Mutating a minibinder against 4-carboxymuconolactone decarboxylase

The target was a bacterial 4-carboxymuconolactone decarboxylase: MSKYEAGLEKLMEYTLSDNKDVPSHLKISEDLESIAPDVGKYIIEFAYGDIYSRSGLTNQQRALITISSLVTQGTEPQLELHINTGLTAGLTEKEIVEAIIHLIPYTGFPRVLNALEVAKRVFTMRTEE

The starting minibinder had 63 residues: SEEALDRLERTVIRLLRRAMNGNPPQIDEVIREVQRLIAEEPDDAHRRILQIALRMVQQIRAQ

All structures and binding effects here were model predictions, and experiments might show something different.

Trial 1. The mutation N21→R replaced an asparagine in the binder's first helix that only grazed target K20. Computationally, the binder carrying it bound comparably to the starting sequence, which remained the working design. The arginine formed a salt bridge with target E30, but exposed charge pairs compete with water, which may explain the lack of benefit.

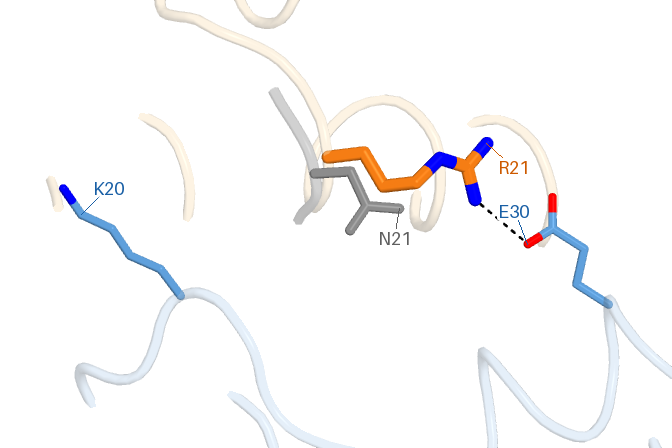
N21→R beside target K20 and E30, with the old side chain gray, the new one orange and target residues blue. In every panel, a dashed line is a polar contact in that particular model; the text goes by what most predictions agree on, which may be fewer bonds.

Trial 2. M20→D put an acid in place of a first-helix methionine that brushed target K20, S24 and L26. The sequence containing it was predicted to bind more loosely and was set aside. The aspartate could not be placed reliably, so its contacts offered no explanation.

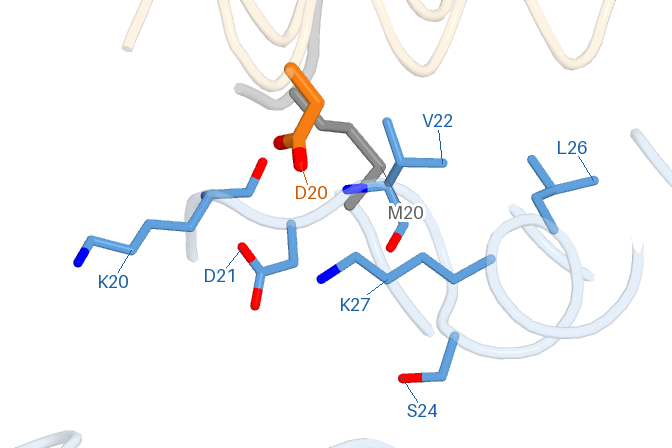
M20→D near target K20, S24 and L26.

Trial 3. R17→M removed a first-helix arginine that lay against target L26, K27 and E30 and formed a salt bridge with E30. The modelled complex was tighter than with the working design, and the mutation was kept. Methionine touched the same residues without the salt bridge, while binder E9 gained packing against target K41. This patch apparently valued nonpolar contact over charge pairing.

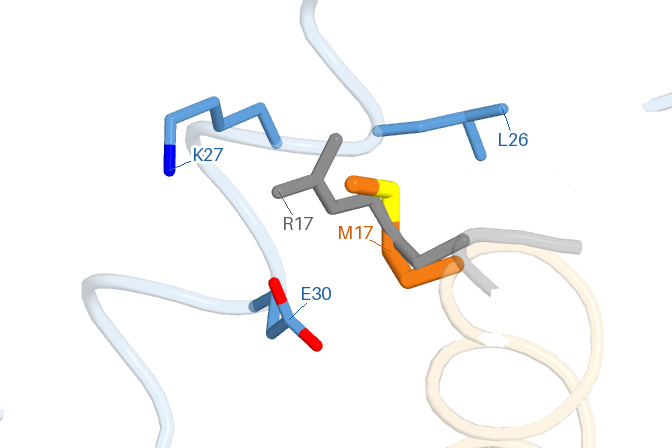
R17→M with target L26, K27 and E30.

Trial 4. Q59→L changed a glutamine in the binder's third helix that rested on target L16. Following the mutation, the target was expected to be bound about as well as by the working design, so Q59 stayed. Leucine also met target L16, but binder M56 lost its contact there, perhaps cancelling any hydrophobic gain.

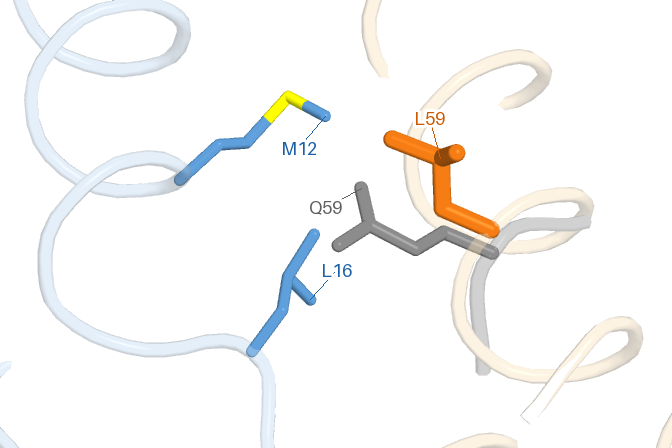
Q59→L with target M12 and L16.

Trial 5. E9→H replaced a first-helix glutamate that touched target Y4 and K41, pairing with the lysine's charge but lying close to the target's acidic E45. Versus the working design, the variant was predicted to bind far better, and it was carried forward. Histidine nestled against target Y4, G40 and K41 and hydrogen-bonded to Y4 and the K41 backbone. Elsewhere, binder E2 gained a salt bridge with target K41, binder L5 reached target Y4, and binder R14 lost its salt bridge with target E33. The new hydrogen bonds and relief from charge repulsion probably both helped.

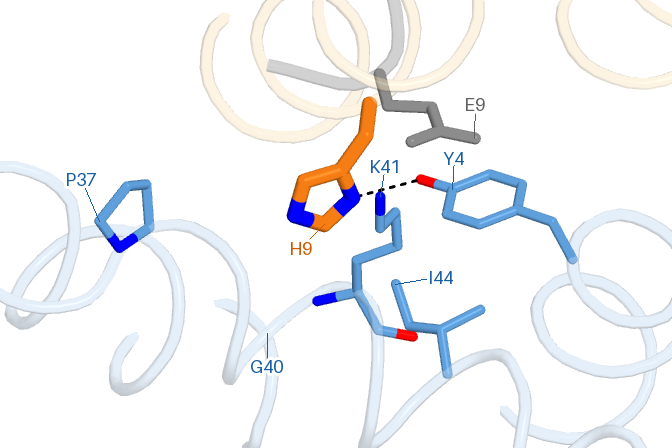
E9→H among target Y4, G40 and K41.

Trial 6. I52→V shortened a third-helix isoleucine that sat against target E5, L8 and E9. Computationally, this binder compared favorably with the working design and took its place. Valine kept the contacts with target L8 and E9 but no longer reached E5. The smaller nonpolar side chain may have fitted more comfortably, although the contacts alone did not show why.

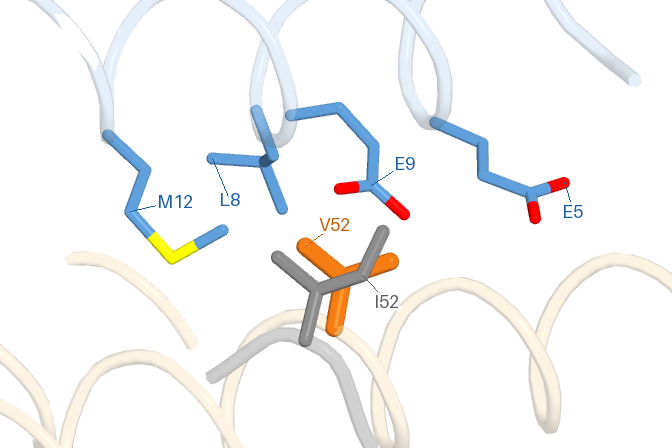
I52→V with target E5, L8, E9 and M12.

Trial 7. H9→F exchanged the binder's histidine, hydrogen-bonded to target Y4 and the K41 backbone, for a nonpolar ring. The resulting sequence was predicted to bind far more loosely, and H9 was retained. Phenylalanine still touched target Y4 and K41 but lacked the hydrogen bonds and the G40 contact, and binder L5 parted from target K41. An aromatic ring alone seemed insufficient without histidine's polar nitrogens.

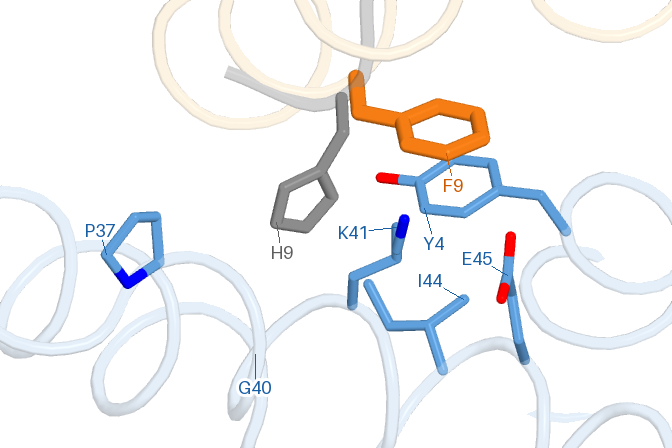
H9→F among target Y4, G40, K41 and E45.

Trial 8. R10→K altered a first-helix arginine that leaned on target E33 and formed a salt bridge with it. The modelled complex was about as tight as with the working design, which kept R10. Lysine only skimmed target E33 and P37, suggesting that the salt bridge had contributed little.

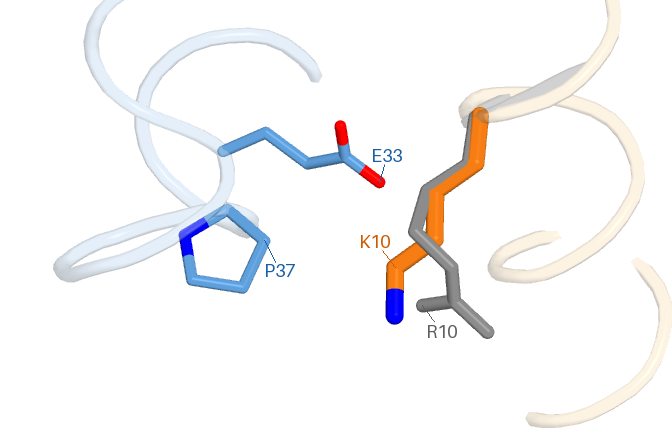
R10→K with target E33 and P37.

Trial 9. E2→D shortened a glutamate near the start of the first helix that paired with target K41. Afterward, the target was expected to be bound about as well as before, and the mutation was not adopted. Aspartate made no lasting target contact, and binder M20 lost touch with target K20. This peripheral salt bridge also appeared dispensable.

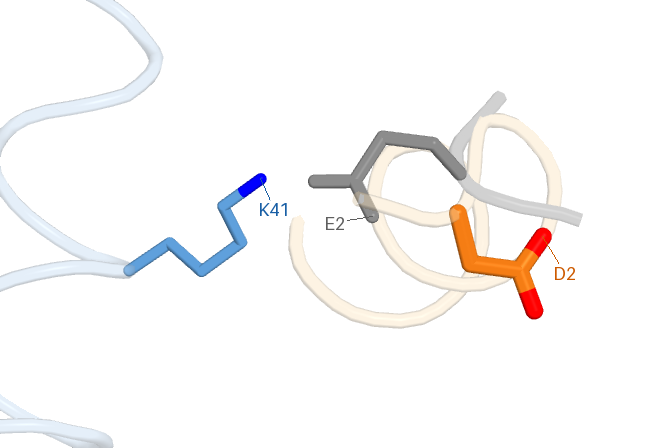
E2→D with target K41.

Trial 10. M20→D was tried again, now in a working design whose methionine rested against target K20. Versus that design, it bound worse in the prediction and was dropped. Aspartate touched target V22 instead, and binder V12 lost contact with target L8. A short, charged side chain was probably a poor substitute for methionine's flexible, nonpolar reach toward this target loop.

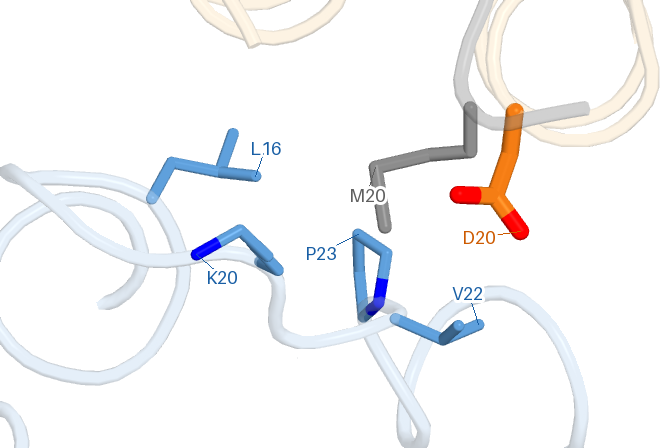
M20→D near target L16, K20, V22 and P23.

Trial 11. I49→N placed a polar amide where a third-helix isoleucine lay against target Y4 and E5. Computationally, the binder carrying it bound less well than the working design, so I49 stayed. Asparagine kept both neighbors and added a hydrogen bond to the target E5 backbone. That bond apparently could not repay the loss of hydrophobic surface beside the tyrosine.

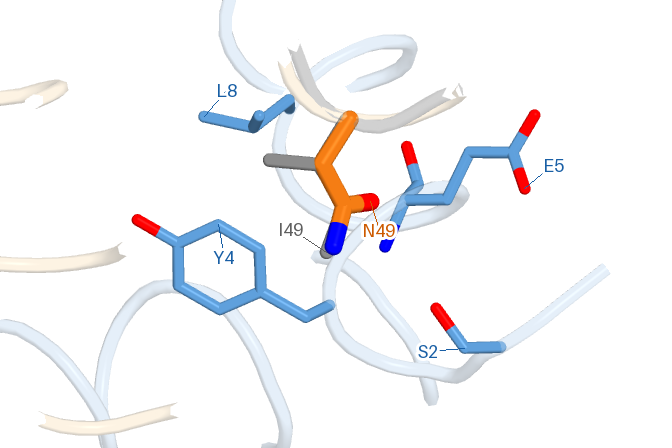
I49→N with target S2, Y4, E5 and L8.

Trial 12. V52→K introduced a positive charge at the third-helix valine that contacted target L8 and E9. The sequence containing it was predicted to bind much more loosely and was discarded. Lysine formed salt bridges with target E5 and E9 but gave up L8, while binder R55 lost its own bridge to target E9. It likely sacrificed a useful hydrophobic contact and competed with an existing charge pair.

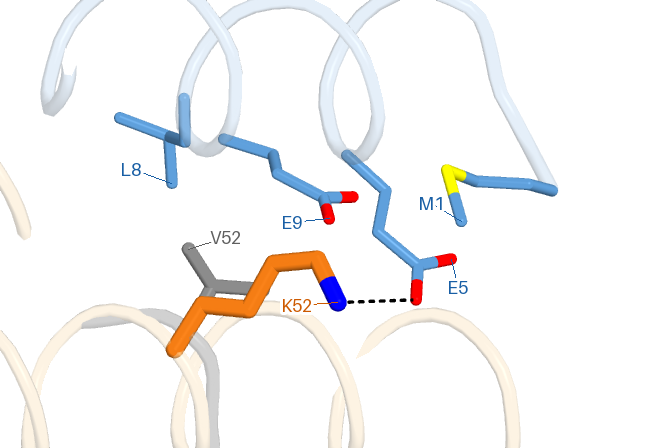
V52→K with target E5, L8 and E9.

Trial 13. I49→E made an acid of the binder isoleucine that touched target Y4 and E5. The modelled complex was far looser, and the working design was unchanged. Glutamate kept those contacts, with a backbone hydrogen bond to target E5. Binder I13, M56 and I60 gained contacts with target L26, E9 and M12, respectively, and binder D6 was no longer near the like charge of target D38. However, binder H9 lost its hydrogen bond to target Y4, and binder L5 left target K41. A negative charge beside target E5 may have shifted the interface, compounding the loss of hydrophobic packing.

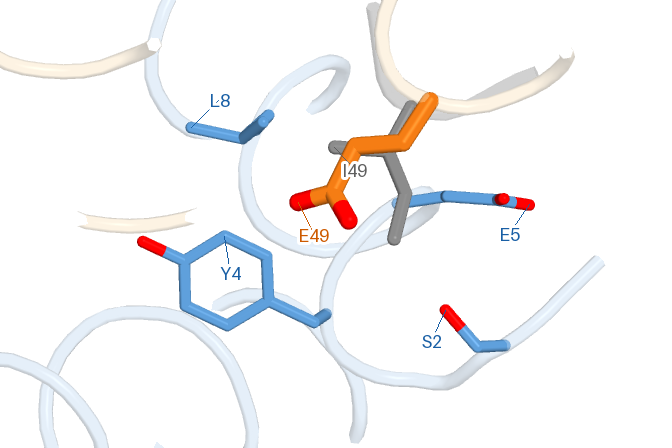
I49→E with target S2, Y4, E5 and L8.

Trial 14. D44→E lengthened a third-helix aspartate that had no persistent contact with the target. Following the mutation, predicted binding was about the same, and D44 remained. Glutamate found no steady partner either, which probably explained the indifference.

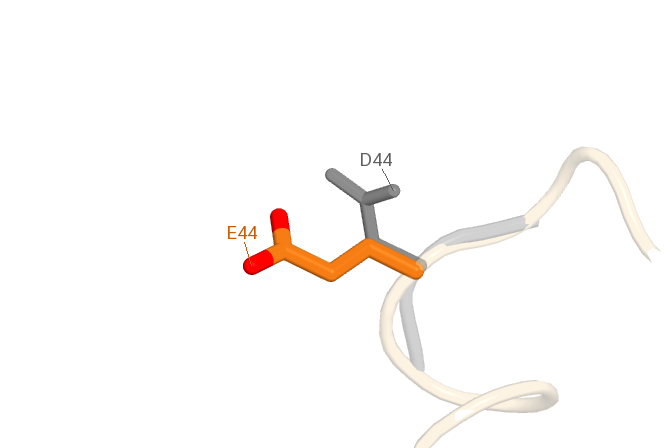
D44→E, with no target residue close enough to draw.

Trial 15. A19→S added a hydroxyl to a first-helix alanine that made no stable target contact. Versus the working design, the variant was computed to bind about equally well and was not kept. Serine likewise stayed out of the interface, so it presumably had little to influence.

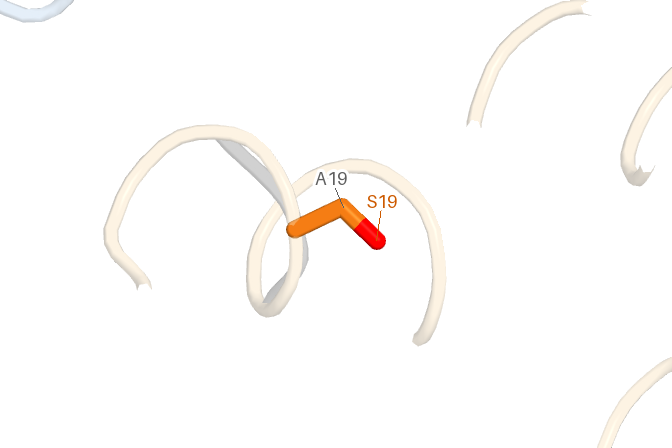
A19→S, with no target residue near enough to show.

Trial 16. H9→V put a small, branched side chain in place of the binder histidine that fitted against target Y4, G40 and K41. Computationally, this binder bound far less well than the working design, and H9 stayed. Valine touched only target Y4 and made no hydrogen bonds to the target, while binder L5 and V12 lost target K41 and L8, respectively. As with phenylalanine, simply avoiding a negative charge seemed insufficient to replace histidine's fit and polar bonds.

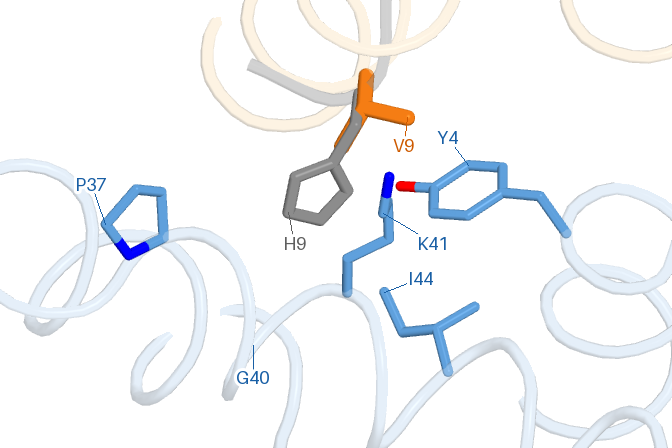
H9→V among target Y4, G40 and K41.

The best design overall carried E9→H, R17→M and I52→V and was predicted to bind far better than the start, with a confidently modelled interface: SEEALDRLHRTVIRLLMRAMNGNPPQIDEVIREVQRLIAEEPDDAHRRILQVALRMVQQIRAQ

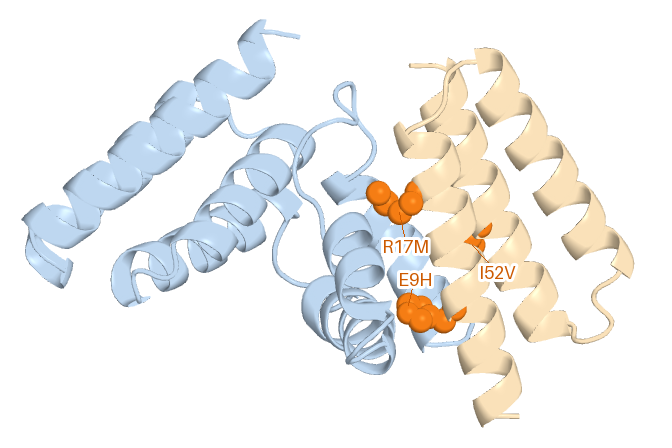
The final complex, with the target pale blue, the binder pale orange and the side chains changed by E9→H, R17→M and I52→V as orange spheres.

The predictions most strongly favored histidine at binder position 9, hydrogen-bonded to target Y4 and the K41 backbone. They also favored nonpolar side chains on both contacting helices: methionine at 17 against target L26, K27 and E30, methionine at 20 near target K20, isoleucine at 49 against target Y4 and E5, and a compact valine at 52 against target L8 and E9.

The choices to avoid, by these predictions, were glutamate, phenylalanine or valine at binder position 9, aspartate at 20, asparagine or especially glutamate at 49, and lysine at 52. Salt bridges gained or lost at binder positions 2, 10 and 21 made little difference. Despite this target's many charged residues, the modelled interface favored well-fitted nonpolar packing and a precisely placed histidine over additional charge pairs.